Notes on a Minibinder Against an Archaeal Sulfotransferase-Domain Protein

The surface covered here is a mixed one. Greasy patches of leucine, isoleucine, valine and phenylalanine lie beside lysines, glutamates, a histidine and exposed loop backbone. It belongs to a sulfotransferase domain-containing protein from an archaeon, and the binder is an 89-residue helical minibinder. Every structure and every binding outcome in these notes was computed; nothing was measured.

Target sequence: MNKYQYPIMSTYESRMNSMPIFISFCRTGTHLLKFLLENCFDTHGLSSGVQRKYNSYMWFHEHDIHCLMPIFNKVLYLYRNPVEVISSFVYVEKRKELNKNYSIKEIMIVLTNLYKKQLEKYLINYPNEVVSIRYERLLKGYDEFQIACNYFNVDIDRQKFNDVYRIATKEKVIESVNHFSGFYGKFLLSNEYEEYKINFKKKYTNIINDIIFENNKFSQFFK

Starting binder sequence: MTELEKRLKYLNALKDKLNLDRLMLSEETIDSKDPKIKAAMAELVRRFKILNSSLRKAKGKATQAEYDEMVRQYNEAEKAKENVKKAMQ

The two are predicted to dock like this:
């Protein structure tokens, strides 16, 4: 099996047009899926905006928060429970020193609307093939991961997956990312963050769900 | 903390403010079909990613030359933000 099926791309547009495309909103478990893919496939993915470190990459990842990416022939799409996505994303944005001009509620509404638009783009309105992975099912194990394997045309047996999954602790996944971004995600292991999430969910779960599920288009994707 | 480290910390805070401004503008313009607005938003996103990547690589420490380049990148991203606002008018 060729672990590096795609040549080094010279331009952004060339990368997007010739590699498998992986799309996910922020805070949807991208780093877990990346960890599983890279360690099971013995390869690397290239994230948008990250400097190249390797001679070749097996996929291109983009968050597409703004729904500005073109329509690709085929997309791997990772999504997660909206309340979990938005609580995490609001925490990351609100803890920054100069974001005092916006309340938690304002940030929550904006991010919820952006996530809703992306869910509509990739789960409802995408004109081409979308292979979707649900984070909560990925946490349950191999069966959801195998959907991603099929997207890449790679066969990973259950034992290989279980060996990699056993070491994919939250701390290990965060460590694997931090050499790219410095201090990424350690605050997400804190007691302060856990207390924040409890309070946030009490206040905003209904509002977030009302926005996301307003027209019933998405409910079956989150069962 | 050195003077450059203090300046870099402040520049990171400015980048965080710009990031939130970018998210607010994105939500405000996400339904627009105007190609000028879409192009301006794409340029803001591109400029922000360049700045953010540079600040991540620095990890809180930079030479004067590296810092000066990140200031230039910040100014270009701020200009791109203002260009989105102009396109919306």
């Amino acid at each position: 099996m060729n672990k590096y099926q795609y040549p080094i791309m010279s331009t952004y547009e060339s990368r997007m047009n010739s590699m498998p495309i992986f799309i996910s909103f922020c805070r949807t478990g991208t780093h877990l899926l990346k960890f599983l893919l890279e360690n099971c496939f013995d390869t690397h993915g290239l994230s948008s905006g990250v400097q190249r470190k390797y001679n070749s990459y097996m996929w291109f990842h983009e968050h597409d928060i703004h729904c500005l990416m073109p329509i690709f022939n085929k997309v791997l799409y990772l999504y997660r429970n909206p309340v979990e996505v938005i609580s995490s994303f609001v925490y990351v944005e609100k803890r920054k020193e100069l974001n005092k001009n916006y309340s938690i509620k304002e940030i929550m509404i904006v991010l919820t609307n952006l996530y809703k638009k992306q869910l509509e783009k990739y789960l409802i309105n995408y004109p081409n093939e979308v292979v979707s992975i649900r984070y909560e099912r990925l946490l349950k194990g191999y069966d959801e991961f195998q959907i991603a394997c099929n997207y890449f045309n790679v066969d990973i047996d259950r034992q290989k997956f279980n060996d990699v999954y056993r070491i994919a602790t939250k701390e290990k996944v965060i460590e694997s990312v931090n050499h790219f971004s410095g201090f990424y995600g350690k605050f997400l292991l804190s007691n302060e963050y856990e207390e924040y999430k409890i309070n946030f969910k009490k206040k905003y779960t209904n509002i977030i769900n009302d926005i996301i599920f307003e027209n019933n288009k998405f409910s079956q994707f989150f069962k | 903390m050195t003077e450059l480290e203090k300046r870099l910390k402040y520049l990171n805070a400015l980048k965080d403010k710009l990031n939130l401004d970018r998210l607010m503008l994105s939500e405000e313009t996400i339904d627009s079909k105007d190609p000028k607005i879409k192009a301006a938003m794409a340029e803001l996103v591109r400029r922000f990613k360049i700045l953010n990547s540079s600040l991540r690589k620095a990890k809180g420490k930079a030479t004067q030359a590296e810092y000066d380049e990140m200031v230039r990148q910040y100014n270009e991203a701020e200009k791109a933000k203002e260009n989105v606002k102009k396109a919306m008018q």

In the starting model, the binder's first helix supplied most of the contacts. Its Leu20, Leu23 and Met24 covered a nonpolar stretch of the target that included Phe89, Ile107 and Val110. Around that stretch sat polar pairs: binder Asp16 with target Lys96, binder Asp31 with target Lys117, and binder Arg22 and Ser26 with target His66. The second helix added Lys49, which paired with the target's Glu62, and Lys57, which reached the target's Gln51. Each variant below was compared with the parent, meaning the best design up to that point.

1. The first variant carried the edit K38R, on the binder's second helix. Lys38 had made only slight contact with the target's Leu68. In silico, K38R should raise affinity for the target, so this variant became the new parent. The modelled Arg38 side chain formed a hydrogen bond to the backbone of the target's Cys67. Arginine keeps lysine's positive charge but has more hydrogen-bonding groups, which probably helped it find a partner on this loop.

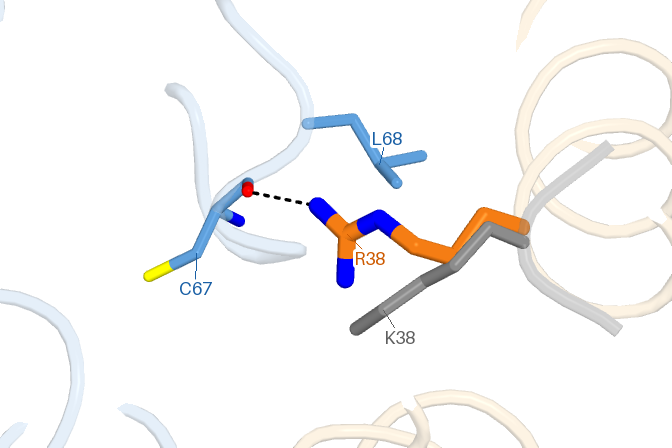
Close-up of K38R, with the old side chain in gray, the new one in orange, and the target's Cys67 and Leu68 in blue. Only one of the repeated predictions is pictured each time, with dashes for its possible hydrogen bonds; the text follows the consensus of the predictions, so the two can differ.

2. The edit was M24H, on the first helix. Met24 had packed against the target's Tyr102 and Val110. A quick computed pass on M24H: it seems to hurt binding badly, and the parent stayed as it was. His24 was still modelled against Tyr102 and Val110, and the neighboring binder Leu23 gained a contact with the target's Leu111. The contacts therefore do not account for the size of the drop. One possible reason is that histidine is more polar than methionine, and so less at ease against a nonpolar surface.

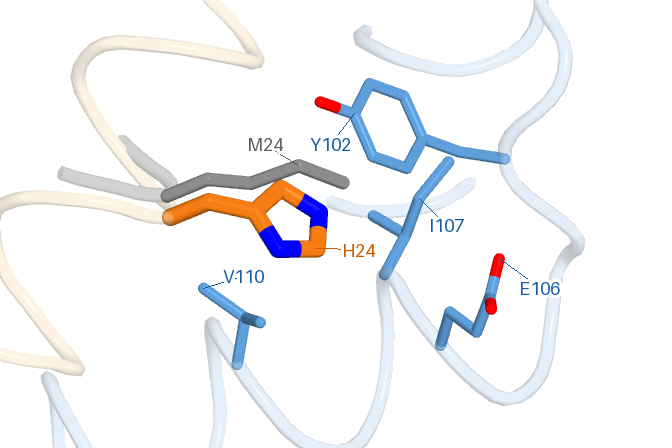
Close-up of M24H, with the target's Tyr102, Glu106, Ile107 and Val110.

3. The edit was S26D, also on the first helix. Ser26 had packed against the target's His66 and formed a hydrogen bond with it. Owing to S26D, the complex was predicted to hold about as before, and the parent was kept. Asp26 packed on His66 and on the target's Leu114, but the hydrogen bond was gone. Binder Arg22 also lost its contacts with His66, and binder Asn19 lost its hydrogen bond to the target's Glu93, while binder Leu14 packed more firmly on Leu98. Gains and losses may roughly have offset each other.

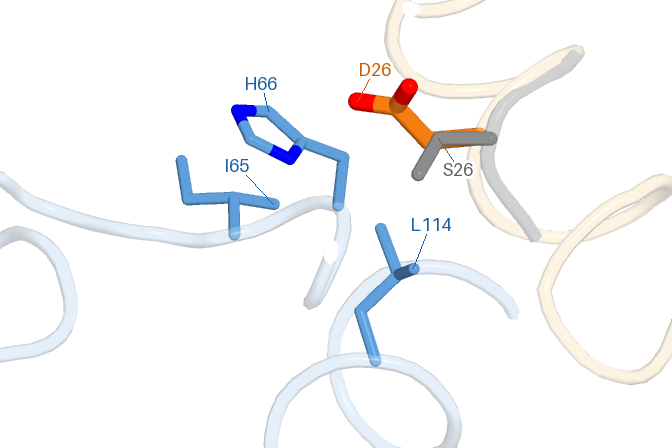
Close-up of S26D, with the target's Ile65, His66 and Leu114.

4. The edit was M41I, on the second helix. Met41 had only grazed the target's His66 and Leu68. In silico, M41I should not noticeably alter affinity for the target, and the parent was retained. Ile41 kept a slight contact with Leu68 alone. Elsewhere, binder Leu14 gained packing on the target's Leu98 and binder Asn19 lost its hydrogen bond to Glu93. One nonpolar side chain had replaced another where little contact existed, which fits the small effect.

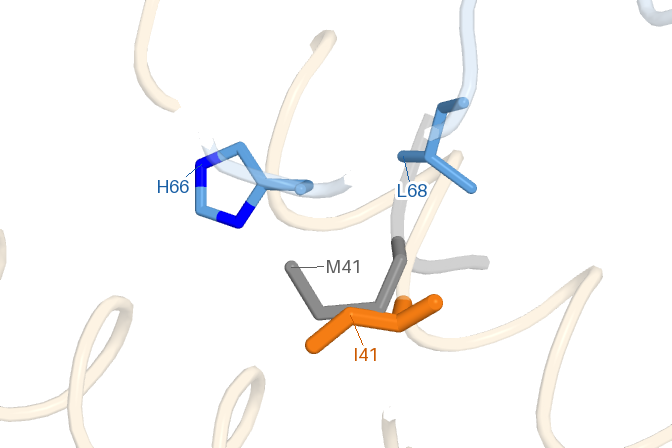
Close-up of M41I, with the target's His66 and Leu68.

5. The edit was L23S, on the first helix. Leu23 had packed against the target's Ile65, Phe89 and Leu114. A quick computed pass on L23S: it seems to hurt binding severely, and the variant was set aside. The model could not place this complex reliably, so no new contacts can be read for Ser23. Serine is small and polar, and it likely cannot replace the nonpolar cover that leucine gave these three residues.

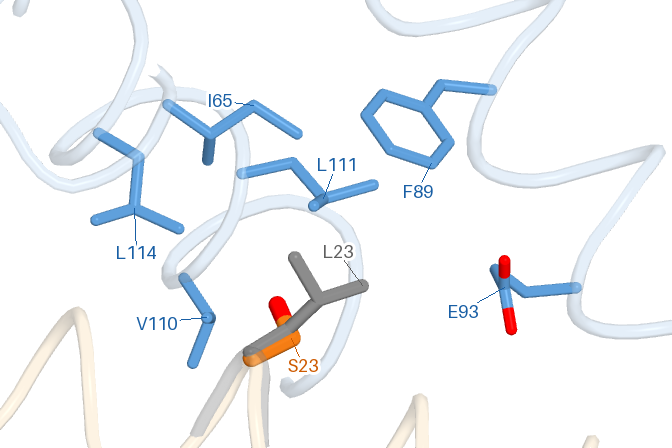
Close-up of L23S laid onto the earlier design's pose, with the target's Ile65, Phe89, Glu93, Val110, Leu111 and Leu114.

6. The edit was L14M, on the first helix. Leu14 had touched the target's Leu98 only lightly. Owing to L14M, the complex was expected to stay much as it was, and the parent did not change. Met14 held no lasting contact with the target. Binder Lys15 now sat near the target's Lys96, a pairing of like charges, and binder Leu23 exchanged its packing on Leu114 for packing on Leu111. With so little contact at position 14 to begin with, there was probably little to lose.

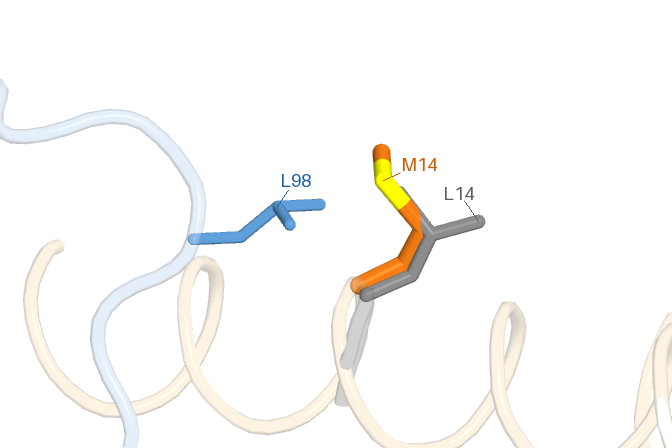
Close-up of L14M, with the target's Leu98.

7. The edit was D16N, on the first helix. Asp16 had packed on the target's Lys96 and formed a salt bridge with it. In silico, D16N should leave affinity for the target about level, and the parent stood. Asn16 still packed on Lys96, and its side chain made a hydrogen bond to that residue's backbone. Binder Lys17 also packed on the target's Asn101, and binder Leu23 shifted from Leu114 to Leu111. Asparagine has no charge, so the salt bridge was lost, but the new hydrogen bond may have made up for it.

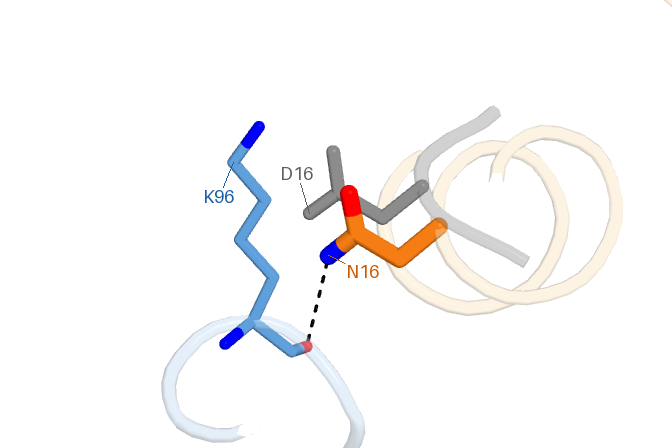
Close-up of D16N, with the target's Lys96.

8. The edit was L14F, at the same first-helix position as L14M. In the parent, Leu14 made slight contact with the target's Leu98. A quick computed pass on L14F: it seems close to neutral for binding, and the parent carried on. Phe14 settled into no steady contact with the target. Phenylalanine is larger and aromatic, but that extra bulk apparently found no useful surface here.

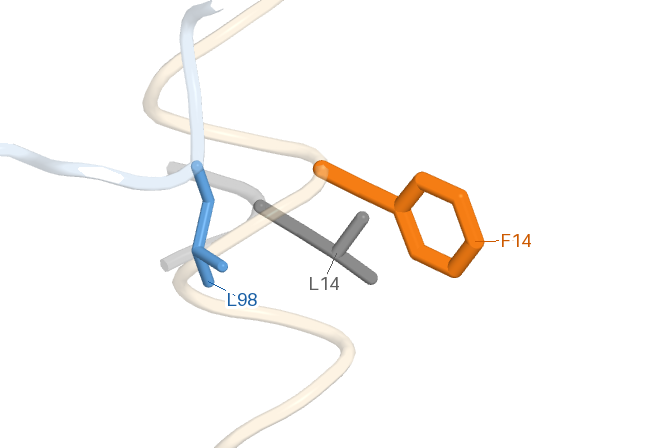
Close-up of L14F, with the target's Leu98.

9. The edit was Y10A, near the start of the first helix. Tyr10 had brushed the target's Leu98. Owing to Y10A, the complex was predicted to remain about as strong as before, and the parent was unchanged. Ala10 made no lasting contact, and binder Lys15 came near the like-charged Lys96 of the target. Removing the large aromatic side chain cost little, probably because it had contributed little.

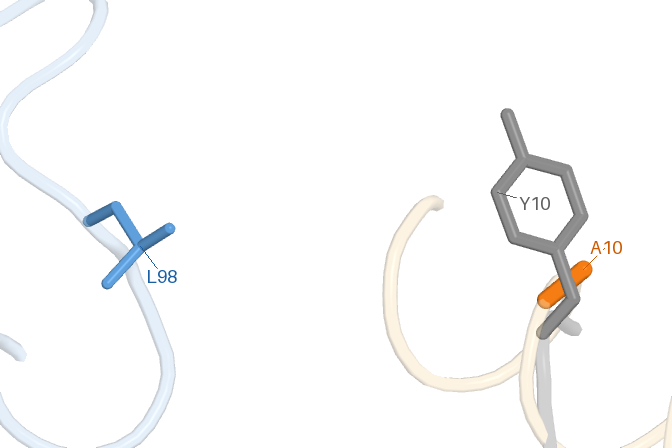
Close-up of Y10A, with the target's Leu98.

10. The edit was L23K, at the position examined in L23S. The parent's Leu23 packed on the target's Ile65, Phe89 and Leu114. In silico, L23K should lower affinity for the target by a wide margin, and it was not carried forward. Once more the model gave no trustworthy placement, so the contacts of Lys23 are unknown. Lysine is long enough to reach across a surface, but its charge is likely a poor match for a nonpolar patch.

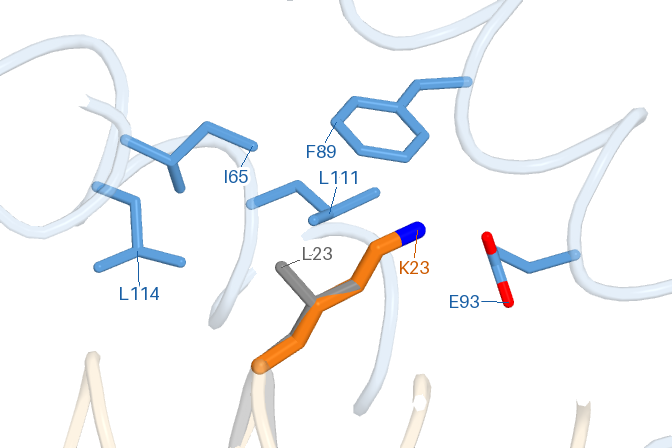
Close-up of L23K laid onto the earlier design's pose, with the target's Ile65, Phe89, Glu93, Leu111 and Leu114.

11. The edit was E27Q, on the first helix. Glu27 had packed on the target's Val110, Asn113 and Leu114, with a hydrogen bond to Asn113. A quick computed pass on E27Q: it seems to make little difference to binding, and the parent remained in place. Gln27 packed on the same three residues without the hydrogen bond, while binder Leu23 moved its packing from Leu114 to Leu111. The two side chains are similar in size, which may explain why the packing survived the loss of charge.

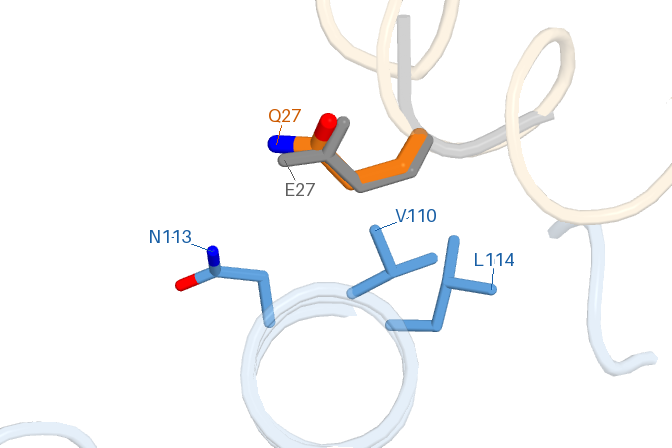
Close-up of E27Q, with the target's Val110, Asn113 and Leu114.

12. The edit was I30T, near the end of the first helix. Ile30 had packed on the target's His66, Cys67 and Lys117. Owing to I30T, the complex was predicted to weaken, and the variant was dropped. Thr30 kept only the packing on Lys117, although binder Leu14 gained packing on Leu98. Threonine is more polar than isoleucine and has less nonpolar surface, which probably accounts for the lost contacts.

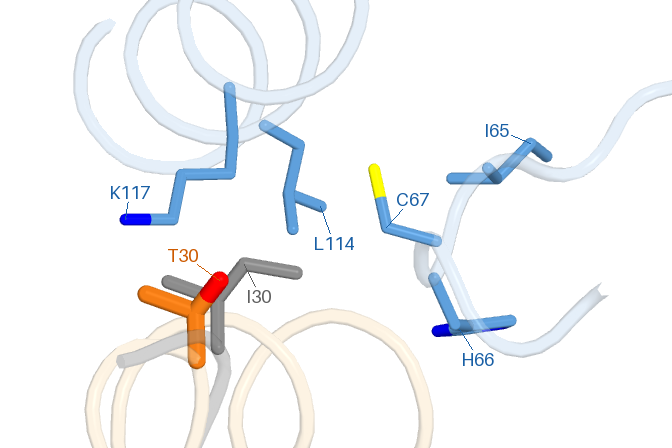
Close-up of I30T, with the target's Ile65, His66, Cys67, Leu114 and Lys117.

13. The edit was K57Q, on the second helix. In the parent, Lys57 had only a slight contact with the target's Gln51. In silico, K57Q should raise affinity for the target, and this variant, which also carried Arg38, became the new parent. Gln57 was modelled with hydrogen bonds to the target's Tyr6 and Gln51, and it packed on Tyr6. Nearby, binder Ile50 packed on the target's Ile8 and binder Ser53 on Tyr6. An uncharged amide probably suits these polar neighbors better than a lysine did.

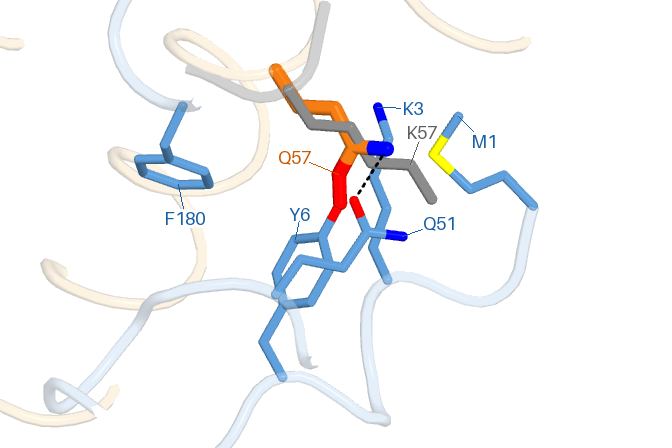
Close-up of K57Q, with the target's Met1, Lys3, Tyr6, Gln51 and Phe180.

14. The edit was R72N, on the third helix. Arg72 had made slight contact with the target's Tyr4. A quick computed pass on R72N: it seems to leave binding about level, and the parent was kept. Asn72 made no steady contact with the target. Asparagine is much shorter than arginine, which may be why the light touch disappeared.

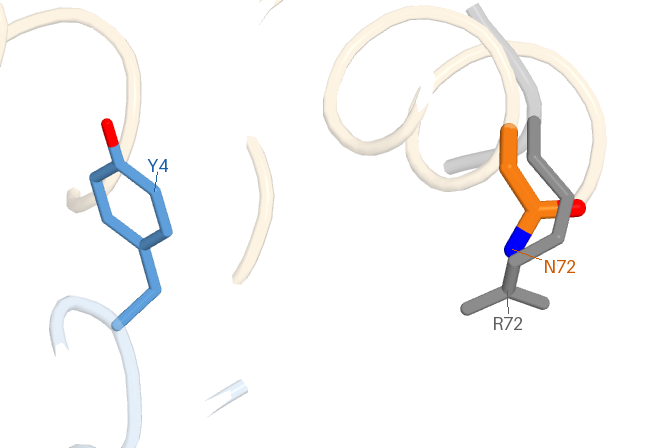
Close-up of R72N, with the target's Tyr4.

15. The edit was L14V, on the first helix. Leu14 still touched the target's Leu98 only lightly in this parent. Owing to L14V, the complex was expected to hold roughly as before, and the parent did not change. Val14 packed more firmly on Leu98, but binder Ile50 lost its packing on Ile8 and Gln57 lost its hydrogen bond to Tyr6. The local gain may have been canceled by those losses on the second helix.

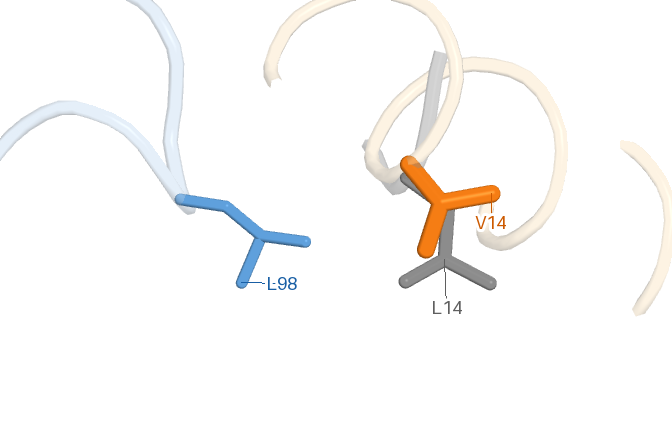
Close-up of L14V, with the target's Leu98.

16. The edit was R72Y, on the third helix. The parent's Arg72 lightly touched the target's Tyr4. In silico, R72Y should not materially alter affinity for the target, and the parent was retained. Tyr72 formed no steady contact, and the Ile50 packing on Ile8 and the Gln57 hydrogen bond to Tyr6 were both absent. An aromatic side chain evidently gained no hold here, and the contacts do not show why the other losses cost so little.

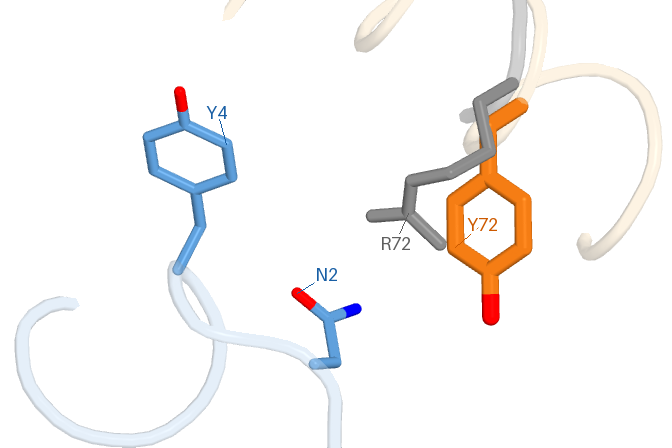
Close-up of R72Y, with the target's Asn2 and Tyr4.

The best design overall was therefore the variant from paragraph 13, which carries K38R and K57Q. It was predicted to bind far better than the starting design, and its modelled interface was confident.

Final binder sequence: MTELEKRLKYLNALKDKLNLDRLMLSEETIDSKDPKIRAAMAELVRRFKILNSSLRQAKGKATQAEYDEMVRQYNEAEKAKENVKKAMQ

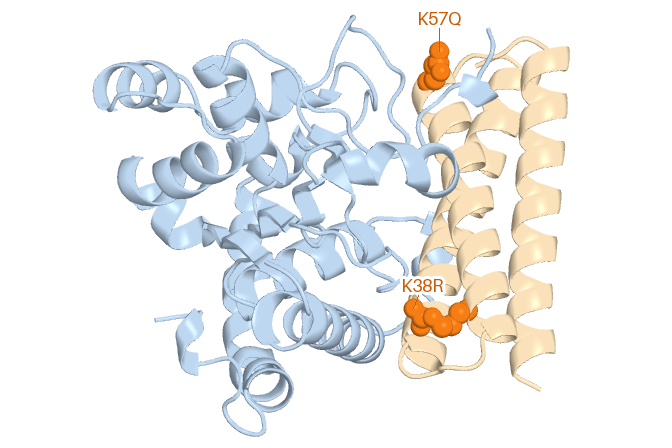
The whole final complex, with the target in pale blue, the binder in pale orange, and the side chains that differ from the start shown as orange spheres.

What does this target want from a binder? The predictions favor a nonpolar face on the first helix. Position 23 gives the clearest case: leucine covers the target's Ile65, Phe89 and Leu114, and both a small polar and a charged replacement were predicted to be very costly. Position 24 favors methionine over histidine, and position 30 favors isoleucine over threonine, though each rests on a single variant.

On the second helix, the predictions favor side chains that can hydrogen-bond to the target's loops: arginine at 38, near Cys67, and glutamine at 57, near Tyr6 and Gln51. Positions 10, 14, 41 and 72 touched the target lightly and tolerated every edit tried, so they offer freedom more than binding strength. Positions 16, 26 and 27 made fuller contacts, yet each also tolerated the one edit tried there, so a visible salt bridge or hydrogen bond is not proof of a large contribution.

The main thing to avoid is placing polar or charged side chains against the nonpolar patch. Other contacts, such as Leu20 on Ile107 or Lys49 with Glu62, look sensible in the model, but no variant tested them.